Researcher: The target is a DUF2249 domain-containing protein from Kiloniella: MNNEIPLNDEDENCHVLRVENLIAEGQIPVDVVTHILFETDNKAWVALHSNFDPIPLRLKLTKLGCIINKQDTTDGWLFHIHRDVTLAENKKPVPSAKASFRFQDGIITIDVRSFDYPNDLLEVLRFMDTSLDSDCFSVEIKRFTHKFQEVLAQRGWSCVSKSSHCDERGDFWVLVLEEK

The starting minibinder is: MSERKKLIIVLEYYLRDFSEKDKKIFLKIVKKIKSVDELFELLFYAEEGPFDDFKKIVLKKAKQ

Predicted complex (target, then binder):
Amino acid sequence: MNNEIPLNDEDENCHVLRVENLIAEGQIPVDVVTHILFETDNKAWVALHSNFDPIPLRLKLTKLGCIINKQDTTDGWLFHIHRDVTLAENKKPVPSAKASFRFQDGIITIDVRSFDYPNDLLEVLRFMDTSLDSDCFSVEIKRFTHKFQEVLAQRGWSCVSKSSHCDERGDFWVLVLEEK
Amino acid sequence: MSERKKLIIVLEYYLRDFSEKDKKIFLKIVKKIKSVDELFELLFYAEEGPFDDFKKIVLKKAKQ
């Protein structure tokens, strides 16, 4: 009687994720996992694959009261992650202020929407100070001001495209910046 | 631009809290990494890990 099993991979409540793919898509893995576990039905759980042990993520989830079980695998790491529904009654994870990066689209996009002014501008400037081999990049930002345009021009950059967008996080701008 | 080159540029952003001398050293280490998978591991630690853990991982890569 060895039929205990593959309910994990077939379970419609299972969300299968890979850490490396999330990063490449501009996601923060711990935030994706916490969104699934705390902001959907309490039956949701995660099968998290990784080529390395994501220790910081596991520590954060354990502090939030998640149950994490390492699964046997021939290659890499696999964790089954559940919310402990007996402990979590009105607990919501606190969002963190972080830049995130998307780079599968041909250019690098920095998302600074989690920052309040002026820290959103400061993070864009810090990214501009890297050794970019490209003369353009994209920014996702809550506000785009005349002062920001002046700061860009002083550094030899200009905004060559802007568009307004709205998603579940609210209104934002997508900018394309080019070095003159 | 290759995915490896984009990852290196993003990793340079995360070296911003290092001294200028340490930033140059660590950027040299990162630029020698050929494996995209190793660069993704470094980016994960830069985004999610404590600063000391990120620093240790970069230095570990220097010894290979």

Modeller: Every structure and binding outcome here comes from computation, not experiment.

Researcher: What does I9H+R16N+E41I+P50W do to the binder?

Modeller: It is predicted to impair binding, and no reliable complex emerges. In the parent, helix 1's I9 rests against target I108, F127 and L132, while R16 forms a salt bridge with target E123. Polar histidine may suit that greasy patch poorly, and asparagine lacks the charge, but neither effect is isolated.

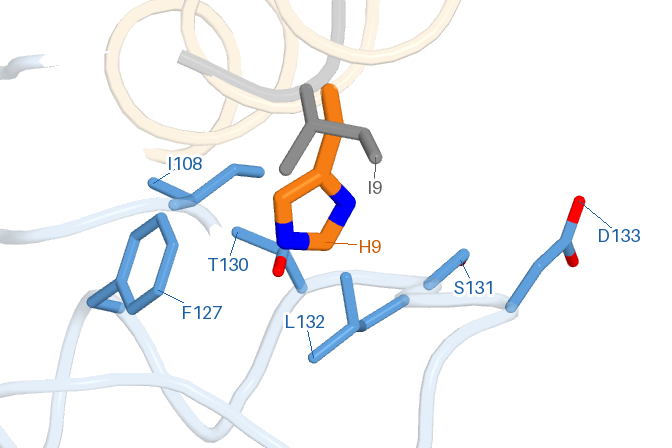
I9H near target I108, F127 and L132, with the old side chain gray, the new one orange and target residues blue. Dashes in these pictures mark polar contacts in a single prediction; some don't hold up in repeat predictions, and the text doesn't count them.

Researcher: And M1N+E12R+E41I+F44G?

Modeller: This mutant is less likely to bind, by the model, and its placement is uncertain. The parent's F44, on helix 3, covers a hydrophobic patch including target V19, I23, F52 and P56. Glycine would leave it bare and could loosen the helix, though the other substitutions may contribute.

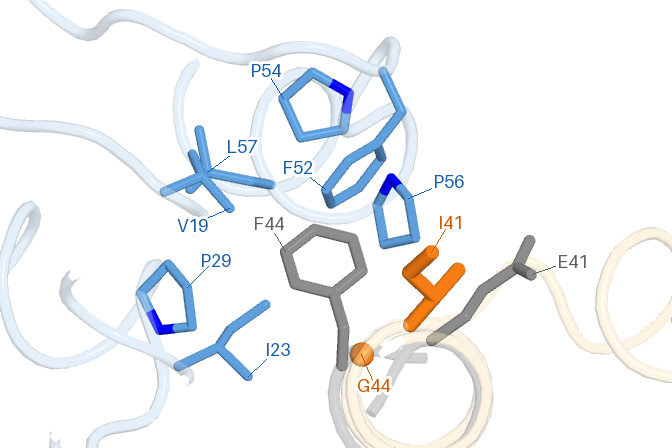
F44G and E41I beside target V19, I23, F52 and P56.

Researcher: How about E12M+R16L+Y45F+E47W?

Modeller: It is predicted to be deleterious, with no dependable binding mode. The parent's E12 hydrogen-bonds to target S131 and R16 pairs with target E123. Greasy replacements cannot reproduce those links, which may explain part of the loss.

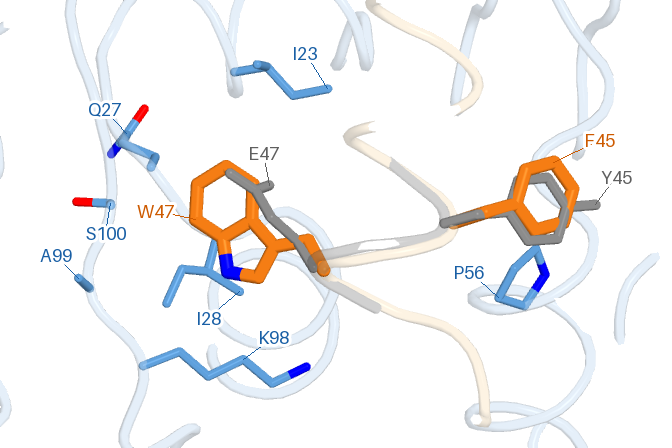
E47W and Y45F near target I28, P56 and K98.

Researcher: What about L43I alone?

Modeller: It is predicted to improve binding and becomes the parent. On helix 3, leucine touches target I23 and F103, whereas isoleucine only grazes I23. Binder K6 also loses its hydrogen bond to the target's F103 backbone, so the contacts don't explain the gain.

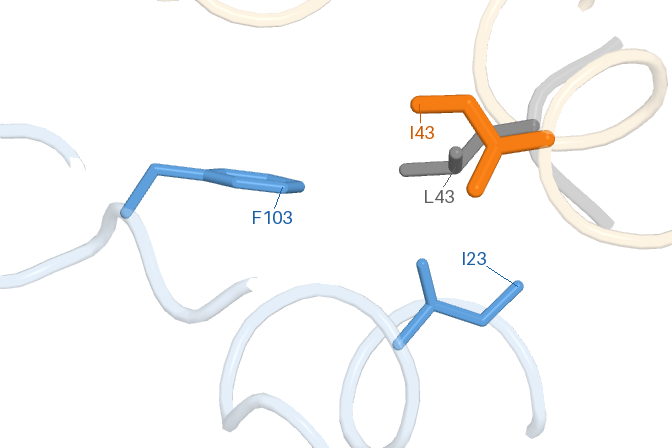
L43I beside target I23 and F103.

Researcher: What happens with V10W+Y13F?

Modeller: Affinity is expected to be sharply reduced, and the model cannot settle on a complex. The parent's V10 sits against target strand residues F101 and F103, where tryptophan may be too bulky. Phenylalanine also lacks the hydroxyl for Y13's hydrogen bond to target E123.

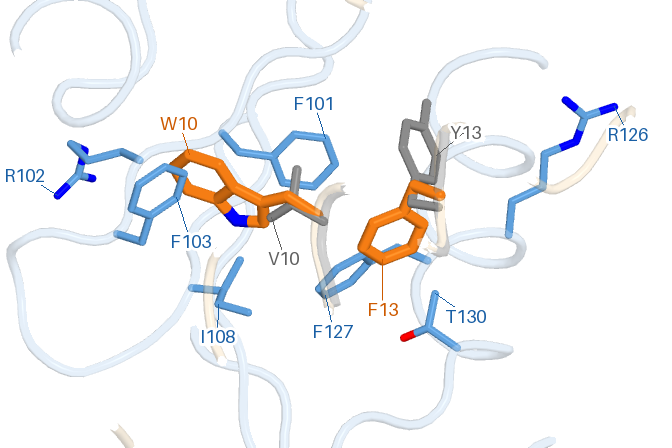
V10W and Y13F overlaid on the parent's pose, near target F101, F103 and F127.

Researcher: And K6Q+E47I?

Modeller: The pair is predicted to strengthen binding greatly, and both carry forward. Q6 keeps lysine's contacts with target F103, G106 and I108. I47 retains a backbone hydrogen bond to target K98 and adds contact with target I28, while binder E48 gains a salt bridge to target K60. Removing the charge beside I28 may help, but neither substitution earns the credit alone.

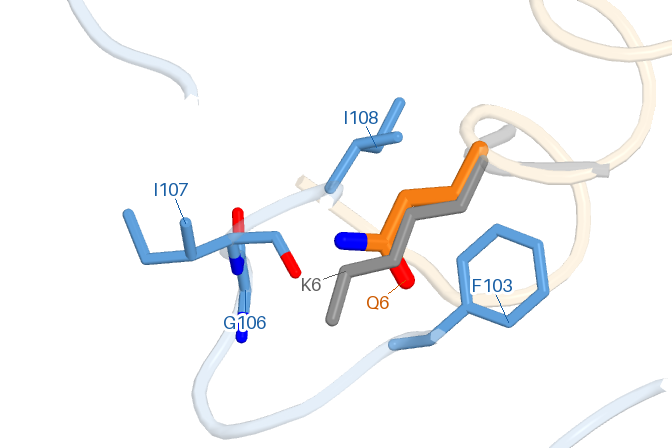
K6Q beside target F103, G106 and I108.

Researcher: What does D17K do?

Modeller: It is predicted to be neutral, so the parent stays. This binder loop position loses its salt bridge to target R126, which appears dispensable, perhaps because water competes well for such charges.

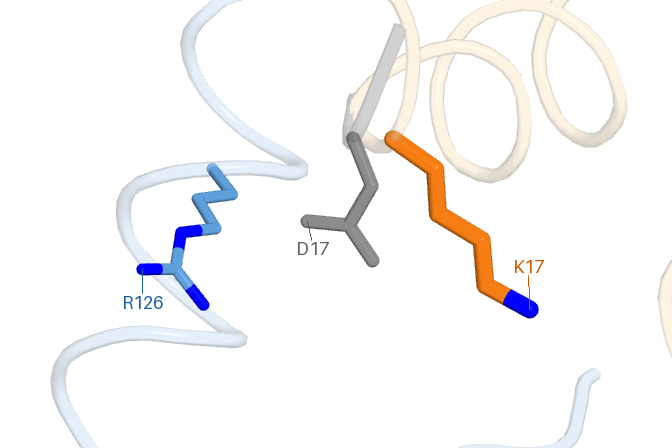
D17K near target R126.

Researcher: How does V10G+Y13L+R16V+Y45F fare?

Modeller: It is far less likely to bind, by the model, which finds no convincing arrangement. The parent's Y13 lies among target A99, F101, R126 and F127. Shrinking it together with V10 and R16 plausibly strips helix 1 of much of its grip.

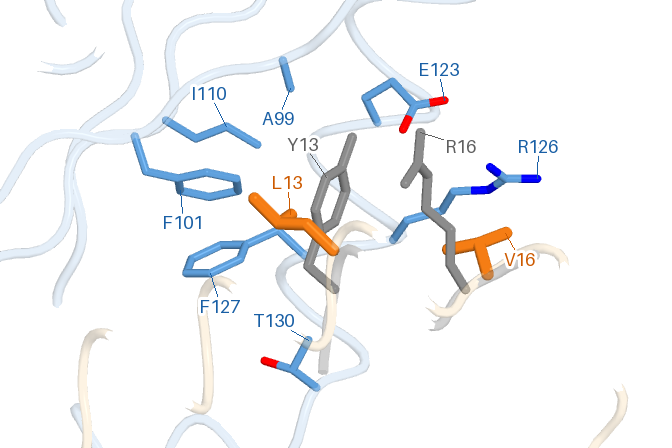
Y13L and R16V overlaid on the parent's pose, near target F101, E123, R126 and F127.

Researcher: And Y14K+E41Y?

Modeller: The prediction is strongly deleterious, with no trustworthy complex. The parent's Y14 touches target F101 and hydrogen-bonds to the target's A99 backbone, while E41 lies against target F52. Either the new charge on helix 1 or the bulky ring on helix 3 could be responsible.

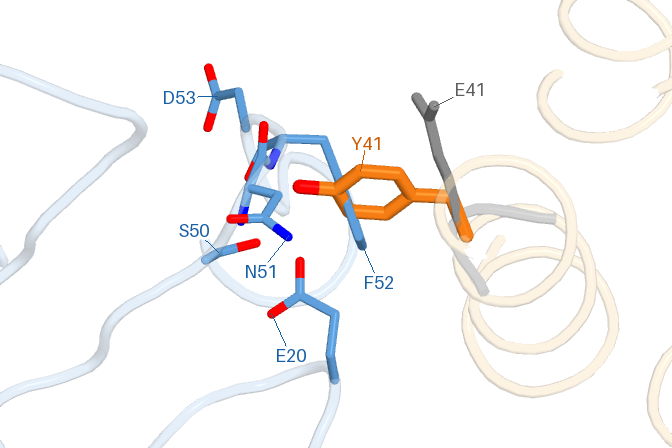
E41Y overlaid on the parent's pose, near target N51, F52 and D53.

Researcher: What about Q6N+I9W+E12D+E48A?

Modeller: Binding is predicted to weaken greatly, and the binder's position is unresolved. Tryptophan may crowd I9's site by target F127, the shorter N6 and D12 may fall short of target G106 and S131, and A48 cannot form a salt bridge with target K60.

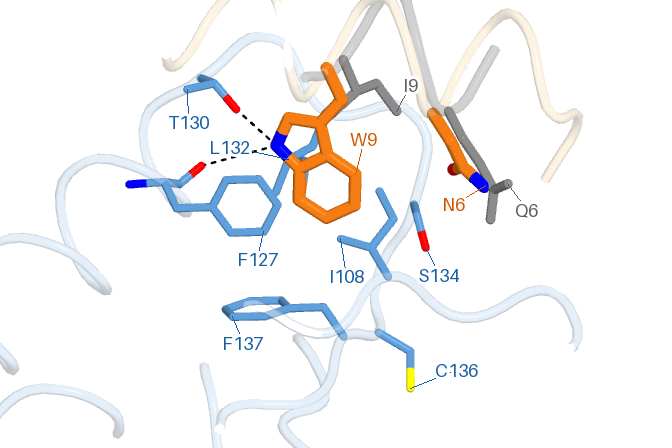
I9W and Q6N near target I108, F127 and L132.

Researcher: How about I43E+E48D?

Modeller: It is expected to reduce affinity substantially. E43 still touches target I23, putting a charge against a nonpolar side chain. The shorter D48 loses the salt bridge to target K60, the hydrogen bond to the target's V30 backbone and contact with target P29. Both changes could be costly.

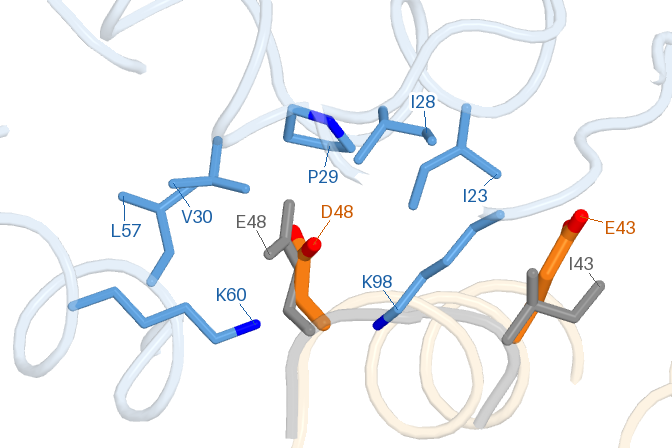
I43E and E48D near target I23, P29, V30 and K60.

Researcher: And D17I+E41D?

Modeller: This pair is predicted to impair binding severely, leaving no credible complex. Since D17K gives up the link to target R126 without a predicted cost, suspicion leans toward E41D. Aspartate has less reach toward target F52 and favors helices less, though isoleucine at 17 could also matter.

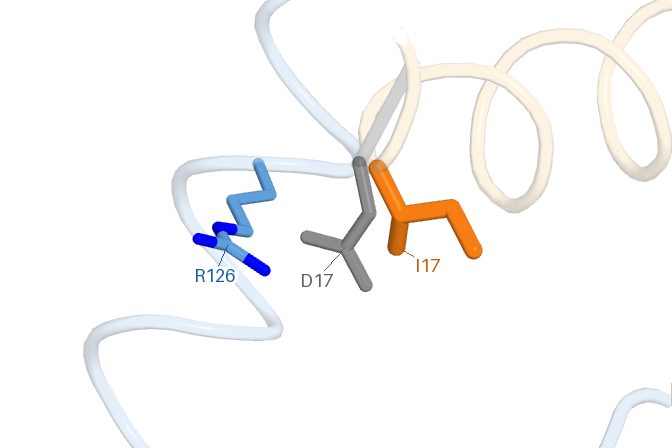
D17I overlaid on the parent's pose, near target R126.

Researcher: What does D53E do?

Modeller: Predicted binding is essentially unchanged. The position is on the binder's helix 4, and neither acid makes lasting contact with the target.

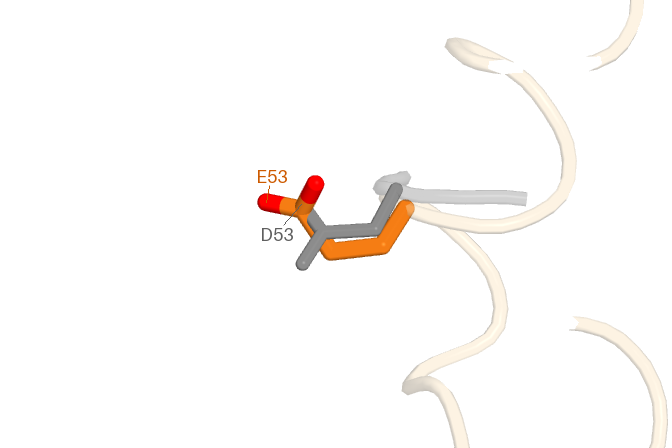
D53E, with no target residue close enough to be drawn.

Researcher: And Y14E?

Modeller: It is predicted to be neutral and is not kept. Glutamate loses the hydrogen bond to target A99 and only brushes target F101, while binder R16 gains a backbone hydrogen bond with target R126. The ring seems optional, which casts more suspicion on E41Y in Y14K+E41Y, although lysine's opposite charge remains a possible cause.

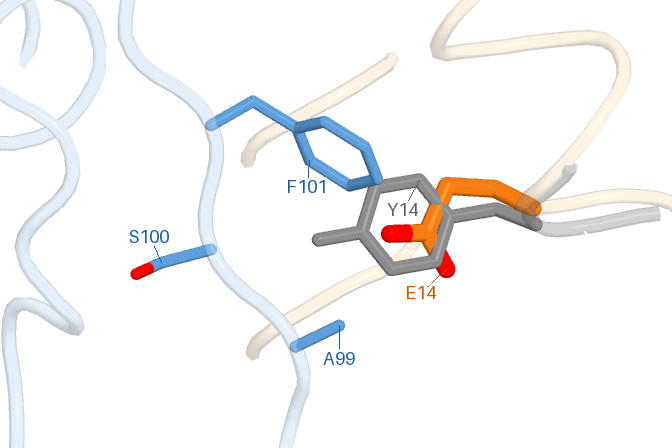
Y14E beside target A99, S100 and F101.

Researcher: What happens with D17E+I43L+Y45S+E48I?

Modeller: The mutant is much less likely to bind, by the model, and cannot be placed reliably. It undoes the favorable L43I, removes the Y45 ring that meets target P56, and takes away E48's charge beside target K60. These losses on helix 3 may add up.

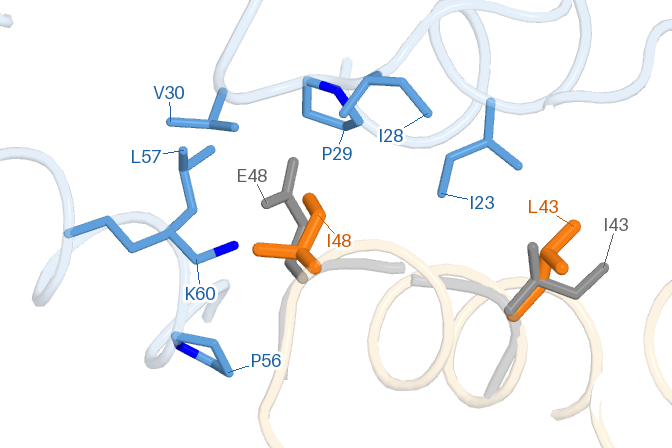
E48I and I43L overlaid on the parent's pose, near target I23, V30 and K60.

Researcher: How about L7H+Y13F?

Modeller: It is predicted to weaken binding. H7 loses leucine's contact with target F103. F13 keeps tyrosine's neighbors and adds target I110, but loses the hydrogen bond to target E123. Both mutants carrying Y13F fare worse, suggesting the hydroxyl matters, though each has a second substitution.

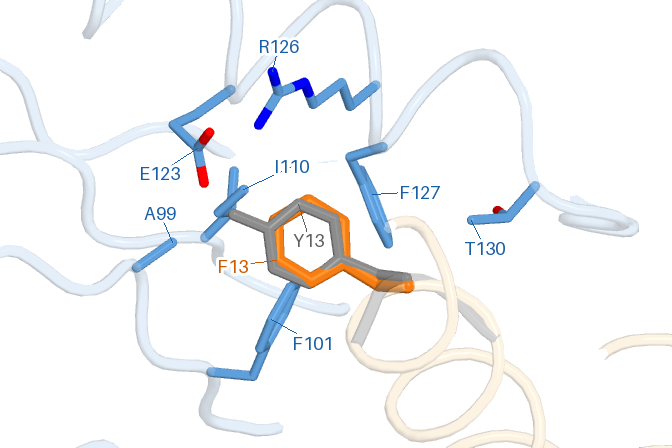
Y13F among target F101, I110, E123 and F127.

Researcher: And K5Q+Q6M?

Modeller: The predicted effect is neutral, so the parent stands. Q5 loses the salt bridge to target D133. M6 still lies against target F103, G106 and I108 but drops the hydrogen bond to G106, and binder M1 gains contact with target I108. The lost links are either minor or offset.

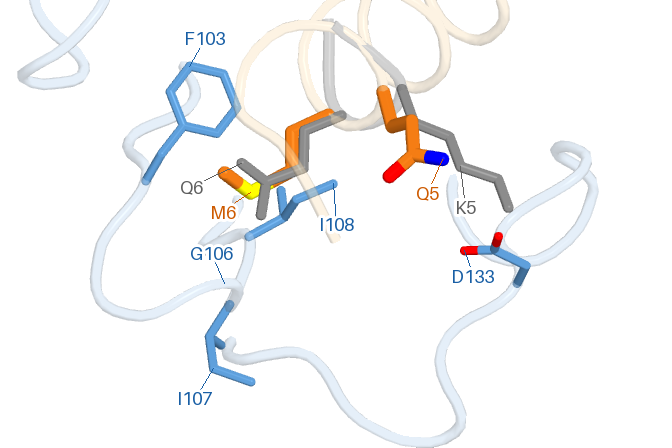
K5Q and Q6M near target F103, G106, I108 and D133.

Researcher: What does I9T+F40Y+F44I+A62G do?

Modeller: It is expected to enhance affinity, and all four carry forward. T9, branched like isoleucine, keeps the contacts with target I108, F127 and L132. Y40 retains target I23 and trades target A24 for E20 and F52. I44 still covers much of the hydrophobic patch but gives up target P29 and L57, while position 62 stays off the interface. The smaller I44 may let Y40 settle beside target F52, but no substitution is isolated.

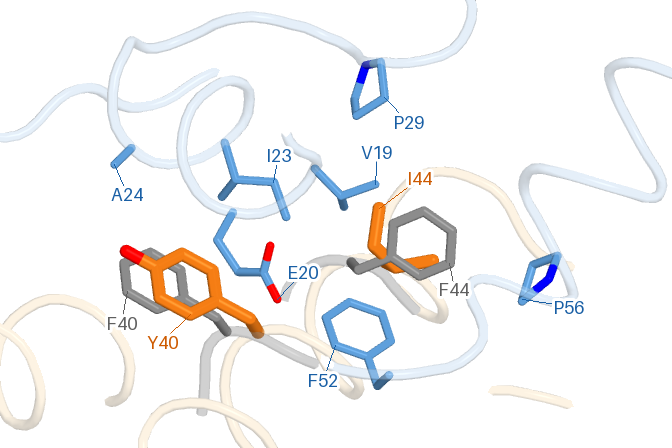
F40Y and F44I near target V19, E20, I23, F52 and P56.

Researcher: Which design is best overall?

Modeller: That last mutant, which has a confidently modelled interface and is predicted to bind far better than the start. It carries K6Q+I9T+F40Y+L43I+F44I+E47I+A62G: MSERKQLITVLEYYLRDFSEKDKKIFLKIVKKIKSVDELYELIIYAIEGPFDDFKKIVLKKGKQ

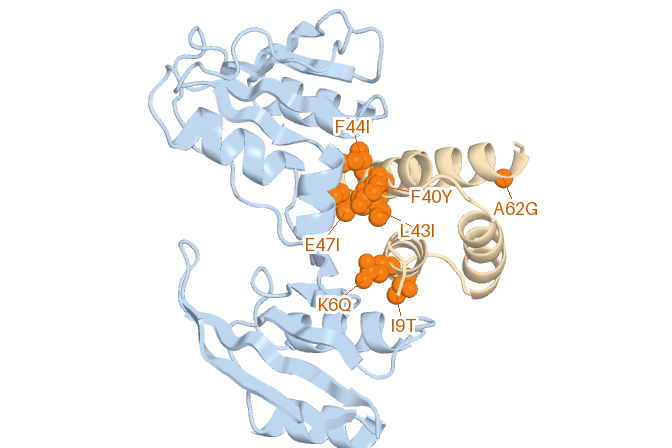
The final complex, with the target pale blue, the binder pale orange and side chains that differ from the start as orange spheres.

Researcher: What does this target want from a binder?

Modeller: The predictions favor two helices, each covering a hydrophobic patch with polar links at its edge. On helix 1, they favor compact, branched side chains at 9 and 10 against target F101, F103, I108 and F127, leucine at 7, and Y13 with its hydroxyl toward target E123. E12 and R16 supply links to target S131 and E123.

On helix 3, they favor an aromatic at 40 and isoleucines at 43, 44 and 47, covering the target surface around I23, P29, F52 and P56. Glutamate appears to suit 41, beside target F52, and 48, where it reaches target V30 and K60. Positions 5, 6, 14, 17 and 53 tolerate some change.

The predictions argue against tryptophan at 9 or 10, glycine at 10 or 44, a charge at 43, and shortening or removing the acids at 41 and 48. These cautions are inferences, since each comes from mutants with several substitutions.